# Side-chain replacements in a minibinder against RecO

The target was the DNA repair protein RecO from Gammaproteobacteria.

Target sequence: MYSDQAFVLHKRPYKNSSELVKLLTLKSGLVDLISKGSRSSRSKFKGMLQPFVLTQVFYTGRSSLKTLTEVSQQAVLKPCPYKNHVSMLYCNELLLLIGMQDEVHSEIFNAYQLTVEQLQNSRSVSLILRKFEWFLSQNIGYELNLPASVNPTDFIEFDPLNGLQKSKQTKICSVHTFNQFIGQQKLNSVEIKEINHLMKSVVNHMVHGKTIQSRNLL

Starting minibinder sequence: EALEPLSEREMRRFQDFVYRQARDRDNDDDDSLSGFLRDLIDDDGGEALDAVIAAFFDHLRRERR

The two are predicted to dock like this:
Amino acid sequence: MYSDQAFVLHKRPYKNSSELVKLLTLKSGLVDLISKGSRSSRSKFKGMLQPFVLTQVFYTGRSSLKTLTEVSQQAVLKPCPYKNHVSMLYCNELLLLIGMQDEVHSEIFNAYQLTVEQLQNSRSVSLILRKFEWFLSQNIGYELNLPASVNPTDFIEFDPLNGLQKSKQTKICSVHTFNQFIGQQKLNSVEIKEINHLMKSVVNHMVHGKTIQSRNLL
Amino acid sequence: EALEPLSEREMRRFQDFVYRQARDRDNDDDDSLSGFLRDLIDDDGGEALDAVIAAFFDHLRRERR
């Protein structure tokens, strides 16, 4: 009964010939479905549920676990280096851990689509990943604004209670670098490292206390 | 430095291998898969990822015999 655009975030074998699949969908956010018989050599679904590529899915069911009825690939996965592949796996793991709210699922879908397309077409992954992490933080309600009284040469750090705050001892990320990052400027290797460190603390808080769902699905 | 494109089958096998590597390295932290992947990606010089790739190729050679 339902038709939607989707990306496969994770799948695992189920029973003899089926798969359990977690989808990121444009219209409905995260959807869990069963693909019956998809591991059988005679299945019309065989090879059609690739991660990281846009797919049109048709499914039915009223419960939390849907049943796949039809699938049509909308794109082909472009070959990419190992680092870029691990980067797309990382994006999937983040989405599975943090989830999403119904109000923002189309924005998250569009951001994920852009991110994996960029990862398939770029040698450099760090800035792409930092922008995706930043986007996710905003969509789950993090308010990551600079304090009112800072200079570009000051340093900032992330605090779970206060957000971004001026740091005196820890030189994690300069205000200059942060402004370059949110202003979508090109970052040099030092600035990339600063943003990597800042966003690691943000992401660690975003996923803190969450169940490791990808491991449970393996 | 091997930047060869992965086939669809190779990507799936590599993904499975990476998940096993994450489990083997993290005995005490249930939410570390994203952290492990991020550390591989962000490692200066790429040595950690290169080690995983080398282990993957050794794994493949053993399966061929």

All structures and binding effects described here were predicted by computation, and none was measured in an experiment.

## Phe14Lys

The starting design served as the first reference, meaning the best design so far. Its Phe14, in helix 1, rested against target Tyr82 and Val86 and was replaced with lysine. Our model suggested that Phe14Lys severely hindered recognition of the target. The variant could not be placed reliably on RecO, probably because a flexible, charged side chain was a poor substitute for a ring on this hydrophobic patch.

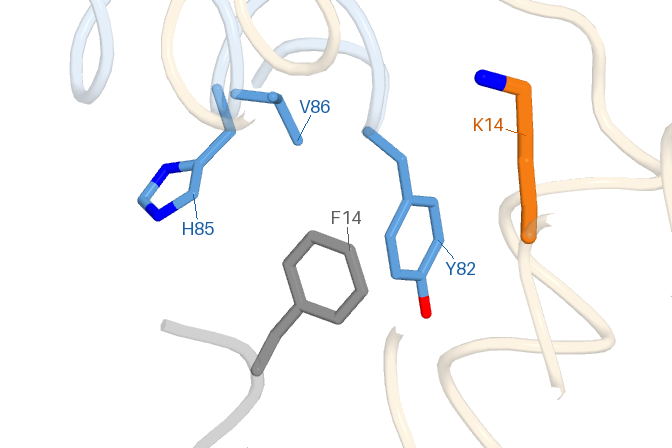
Phe14Lys beside target Tyr82, His85 and Val86, with the old side chain in gray, the new one in orange and target residues in blue. Here and below, any dashes link polar atoms that lie close in one sampled model; the text counts only contacts that most of the models share.

## Pro5Glu

Binder Pro5, in the N-terminal loop, lay against target Pro79. Incorporating Pro5Glu was predicted to leave affinity about the same. Glutamate kept that contact, which apparently did not require a proline ring. The replacement was not retained.

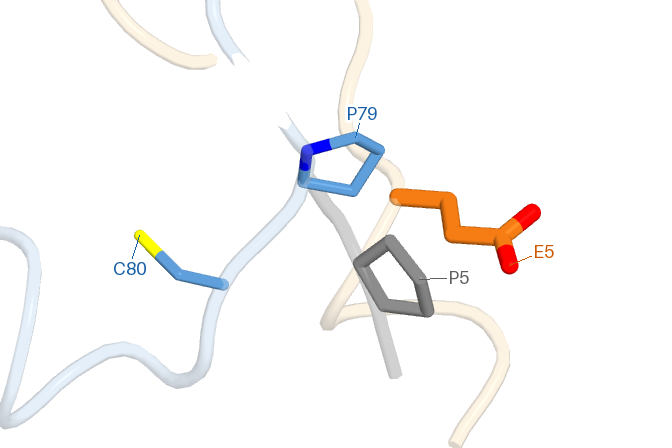
Pro5Glu beside target Pro79 and Cys80.

## Glu1Leu

Glu1, at the tip of the same binder loop, had no lasting contact with RecO. Relative to the reference, Glu1Leu gave a roughly equivalent binder in the model. Leucine found no partner either. Elsewhere, binder Arg23 met target Leu218 and binder Arg12 approached the like-charged target Lys11, but the reference stood.

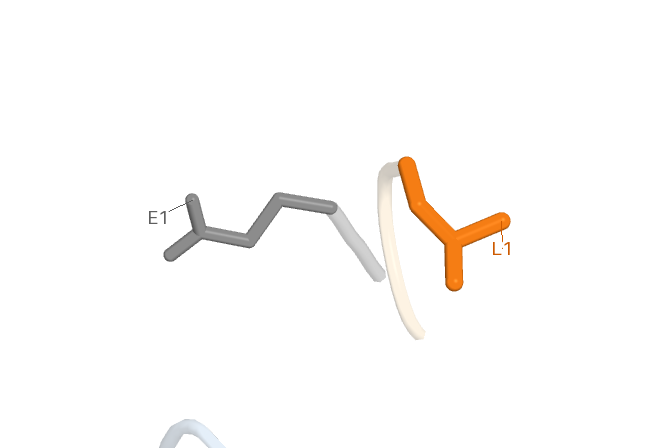
Glu1Leu, with no target residue near enough to be drawn.

## Asp29Glu

Binder Asp29, in the loop between helices 1 and 2, made no consistent target contact. Under Asp29Glu, computed affinity held steady. The extra methylene preserved the charge and brought no partner within reach, so the starting design remained the reference.

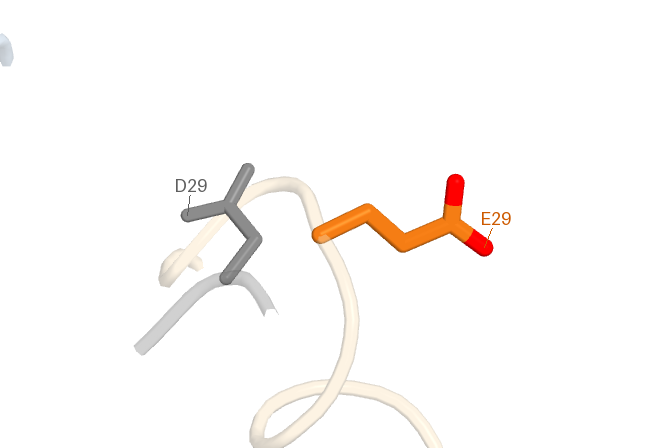
Asp29Glu, with no target residue within drawing range.

## Leu3Tyr, Arg38Glu and Ile53His

This variant combined Leu3Tyr, Arg38Glu and Ile53His. Binder Leu3 grazed target Pro81, and Ile53 in helix 3 leaned on target Tyr82. Arg38, in helix 2, formed a salt bridge with target Glu133 and hydrogen bonds with target Tyr90 and the Asn196 backbone.

Our model suggested that the combination greatly hindered recognition, and no dependable pose emerged. Charge reversal beside target Glu133 was a plausible cause, as was a more polar group against Tyr82, but the replacements were not tested separately.

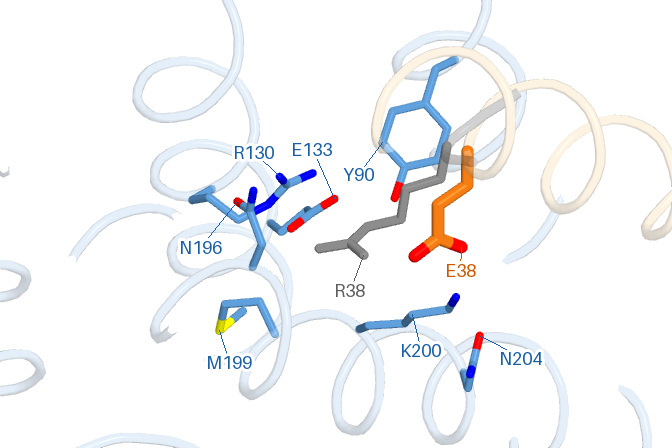
Arg38Glu among target Tyr90, Arg130, Glu133, Asn196 and Lys200.

## Ala22Arg, Asp31Glu and Leu49Arg

In the binder, Ala22 of helix 1 had no regular partner, loop residue Asp31 brushed target Val207, and Leu49 of helix 3 lay against target Lys83. Incorporating Ala22Arg, Asp31Glu and Leu49Arg was predicted to reduce affinity sharply. The variant had no well-defined binding position. Arginine at position 49 may have repelled target Lys83, although the other replacements could have contributed.

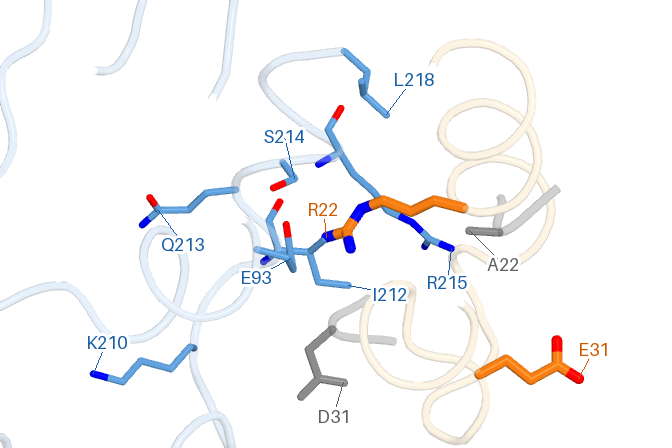
Asp31Glu and Ala22Arg with target Glu93, Lys210, Ile212, Arg215 and Leu218.

## Tyr19Met, Ile41Val and Leu49Lys

Tyr19Met altered a helix 1 residue that only skimmed target His10 and Leu89. Ile41Val shortened a helix 2 side chain nestled among target Val86, Ser87, Tyr90 and Leu129, and Leu49Lys changed the partner of target Lys83.

Relative to the reference, the three made a far poorer predicted binder, with no trustworthy pose. Lost hydrophobic bulk and a positive charge near target Lys83 were both reasonable explanations. The starting design was still the reference.

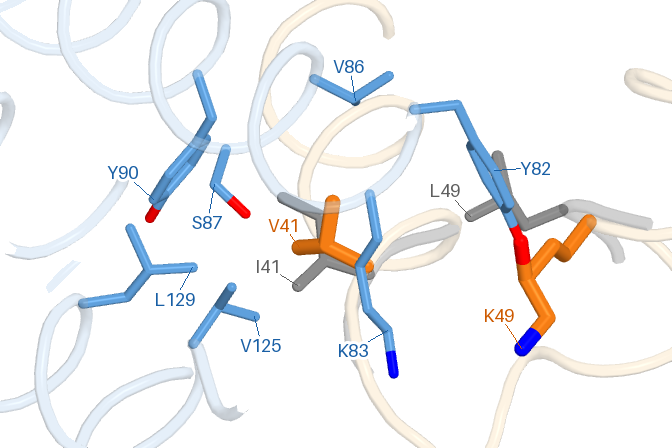
Ile41Val and Leu49Lys with target Lys83, Val86, Ser87, Tyr90 and Leu129.

## Leu33Tyr

Binder Leu33, in helix 2, touched target Glu93. Under Leu33Tyr, predicted affinity went up. Tyrosine kept that contact and also reached target Arg215. A longer aromatic side chain with a polar tip probably suited these charged neighbours better than leucine did. This variant became the reference, and Tyr33 was carried forward.

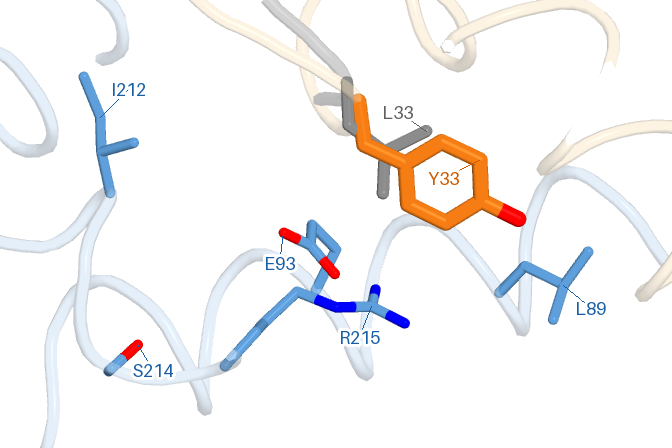
Leu33Tyr with target Leu89, Glu93, Ile212 and Arg215.

## Ser7Asn

Binder Ser7, just before helix 1, had no stable contact with RecO. Our model suggested that Ser7Asn did not appreciably affect recognition. Asparagine likewise went without a target partner. A salt bridge appeared between binder Arg12 and target Glu19 with no evident benefit, and the replacement was not kept.

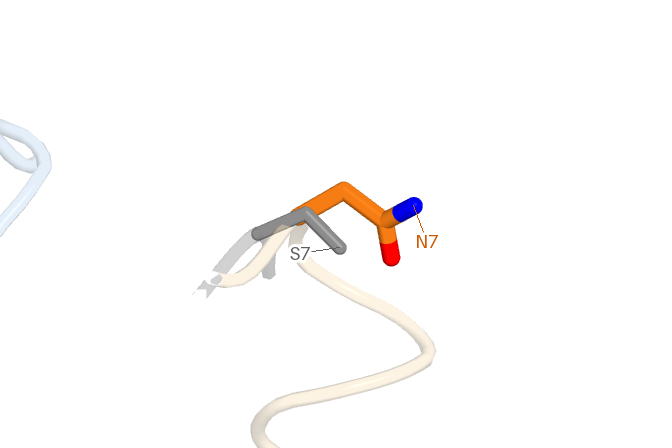
Ser7Asn, with no target residue close enough to show.

## Arg38Gln

Besides its salt bridge and hydrogen bonds, binder Arg38 ran alongside target Tyr90 and Lys200, near the positive Arg130. Incorporating Arg38Gln was expected to reduce affinity.

Glutamine still touched target Tyr90 and Lys200 and hydrogen-bonded to Tyr90, but it lost the links to Glu133 and the Asn196 backbone. Binder Tyr19 and Tyr33 also parted from target Arg215. Arginine's reach and charge therefore seemed to outweigh any repulsion from target Arg130.

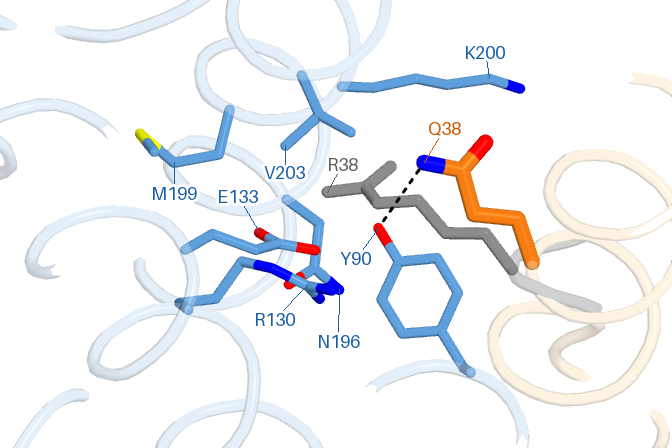
Arg38Gln among target Tyr90, Arg130, Glu133, Asn196 and Lys200.

## Glu8Tyr

Binder Glu8, early in helix 1, sat against target Gln50. Relative to the reference, Glu8Tyr made an essentially equivalent predicted binder. The ring met the same glutamine without finding another partner, while binder Leu3 lost contact with target Tyr82. Aromatic bulk seemed to offer little here, and Glu8 stayed.

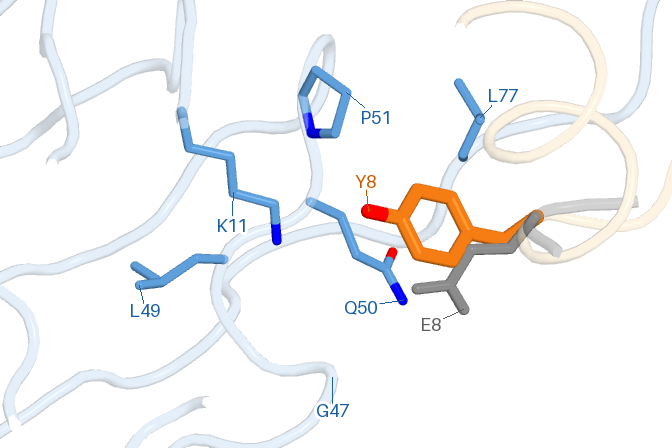
Glu8Tyr near target Gly47, Gln50, Pro51 and Leu77.

## Leu49Gln

Binder Leu49, the helix 3 neighbour of target Lys83, was now replaced alone. Under Leu49Gln, modelled affinity went down steeply, and no convincing pose was found. Because glutamine is uncharged, repulsion could not explain this result. A need for hydrophobic packing, perhaps along the carbon chain of target Lys83, fitted the glutamine, arginine and lysine variants alike.

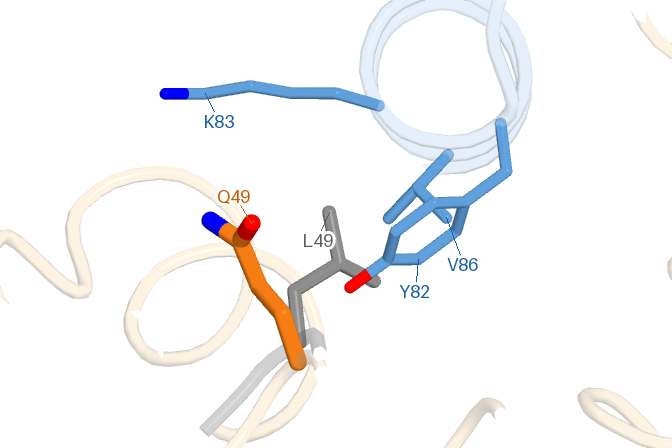
Leu49Gln beside target Tyr82, Lys83 and Val86.

## Arg12Tyr

Binder Arg12, in helix 1, held its positive charge close to that of target Lys11. Our model suggested that Arg12Tyr left recognition much as it was. Tyrosine settled against target Lys11 and Pro51, and binder Met11 gained contacts with target Pro51 and Phe52. These seemingly helpful changes did not explain the flat outcome, and Arg12 was retained.

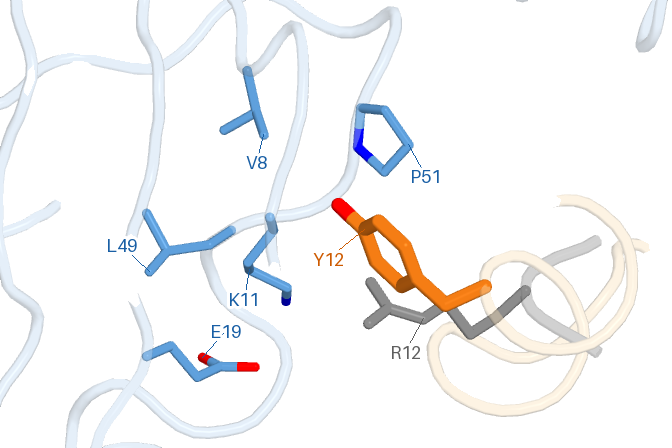
Arg12Tyr near target Lys11, Glu19 and Pro51.

## Phe14Val

Binder Phe14, whose ring met target Tyr82 and Val86, was replaced with valine. Incorporating Phe14Val was predicted to reduce affinity greatly, and the binder's placement became uncertain. Together with the lysine variant, this suggested that the site needed a large hydrophobic surface. Valine's branched side chain may also have been less suited to helix 1.

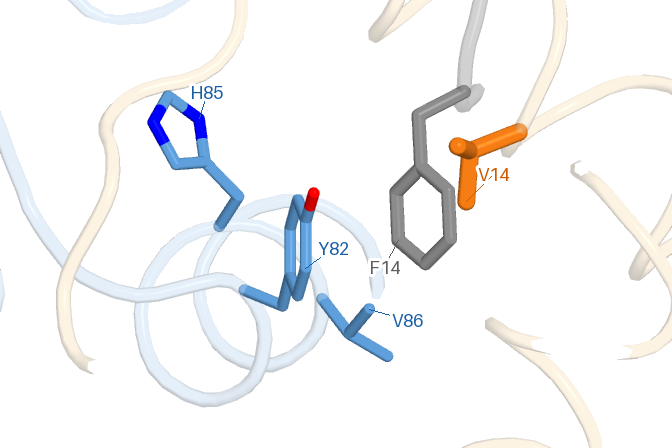
Phe14Val beside target Tyr82, His85 and Val86.

## Leu6Val, Arg38Asn and Phe57Met

Leu6Val, in the N-terminal loop, and Phe57Met, in helix 3, changed binder residues that touched target Tyr82. Arg38Asn changed the salt-bridge partner of target Glu133. Relative to the reference, this variant was a much poorer binder in the model.

The pose shifted. Binder Asn38 retained only packing against target Tyr90, Met57 scarcely reached target Tyr82, and binder Tyr19 and Tyr33 lost target Arg215. Binder Val6 touched target Pro81 and Tyr82 and made a backbone hydrogen bond with Cys80, but such gains evidently did not compensate. Losing arginine probably contributed, as with Arg38Gln, although its share was not isolated.

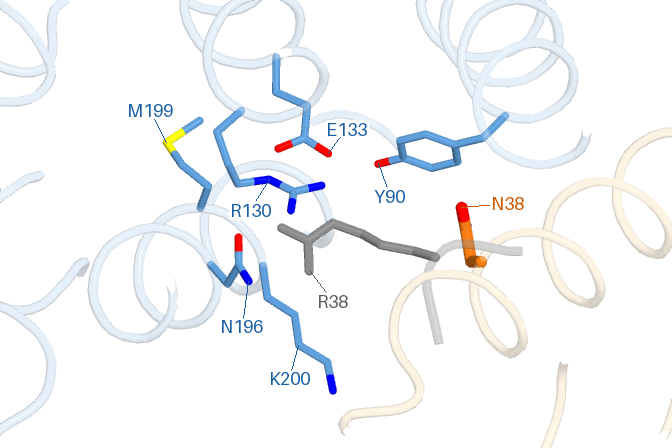
Arg38Asn among target Tyr90, Arg130, Glu133, Asn196 and Lys200.

## Glu8Lys, Met11Trp and Phe57Leu

In binder helix 1, Glu8 touched target Gln50 and Met11 touched target His85, while Phe57 in helix 3 met target Tyr82. Under Glu8Lys, Met11Trp and Phe57Leu together, predicted affinity went up.

Lys8 stayed against target Gln50 and added a hydrogen bond to the target Gly47 backbone. Trp11 spanned target Tyr82 and His85, Leu57 only grazed that tyrosine, and binder Gln15 gained a hydrogen bond to that histidine. The broad indole may have taken over packing given up at position 57, but no single replacement could be credited. All three joined Tyr33 in the new reference.

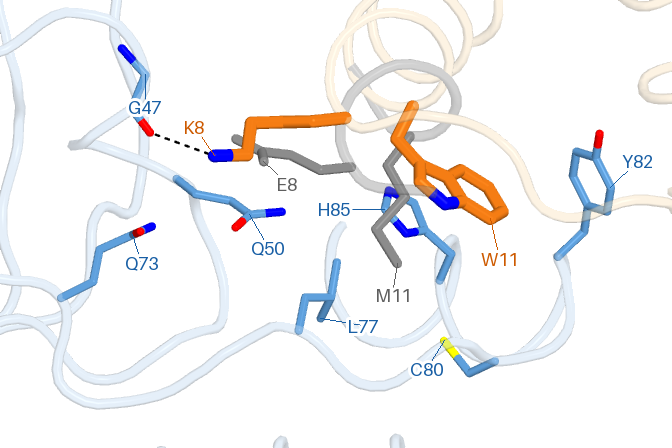
Glu8Lys and Met11Trp with target Gly47, Gln50, Tyr82 and His85.

## Pro5Glu, Ile41Val and Leu60Val

In this reference, binder Pro5 and the helix 3 residue Leu60 had no persistent target contacts, while Ile41 sat among target Val86, Ser87, Tyr90 and Leu129. Our model suggested that Pro5Glu, Ile41Val and Leu60Val together hindered recognition.

Val41 kept target Val86 and Ser87 and met Lys83, but no longer reached Tyr90 or Leu129. Binder Glu5 touched target Pro79, and binder Val60 had no steady partner. Binder Trp11 also lost target Tyr82, and binder Gln15 its hydrogen bond to target His85. Since Pro5Glu had been neutral in the starting design, shortening Ile41 was the likeliest cause, though it was never tested alone. The variant was not kept.

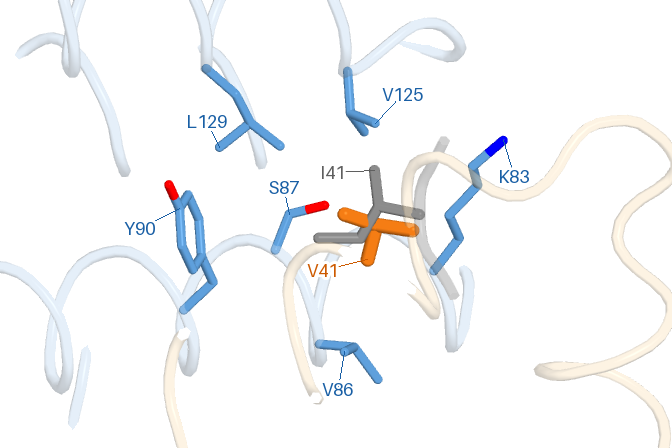
Ile41Val among target Lys83, Val86, Ser87, Tyr90 and Leu129.

## The design with Glu8Lys, Met11Trp, Leu33Tyr and Phe57Leu

The best design overall carried these four replacements. It was predicted to bind better than the starting design, and its interface was modelled with confidence.

Final sequence: EALEPLSKREWRRFQDFVYRQARDRDNDDDDSYSGFLRDLIDDDGGEALDAVIAAFLDHLRRERR

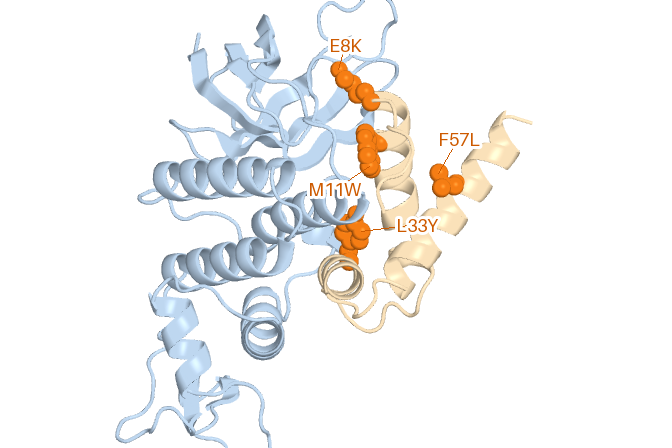
The final complex, with RecO in pale blue, the binder in pale orange and the side chains that differ from the start as orange spheres.

## What RecO wanted from a binder

The predictions favored a hydrophobic face against the target helix running from Tyr82 to Tyr90. The clearest requirements were a large ring at binder position 14 and a nonpolar side chain such as leucine at 49, with less direct support for isoleucine at 41. Binder Leu6, Leu37 and Ile53 also lined this face but were not tested individually.

Among the target's charged residues, the predictions favored binder Arg38, which reached target Glu133 and the Asn196 backbone, and binder Tyr33 beside target Glu93, although its contact with target Arg215 did not persist in the final design. Binder Asp39, Asp42 and Asp44, never varied, formed salt bridges with target Lys200, Arg130 and Lys193, respectively. Binder Lys8, Trp11 and Leu57 were favored as a group.

The single replacements tried at binder positions 1, 5, 7, 12 and 29 made little predicted difference. The changes to avoid were a small or charged residue at 14, a polar one at 49, a shorter neutral or acidic one at 38, and probably a smaller one at 41.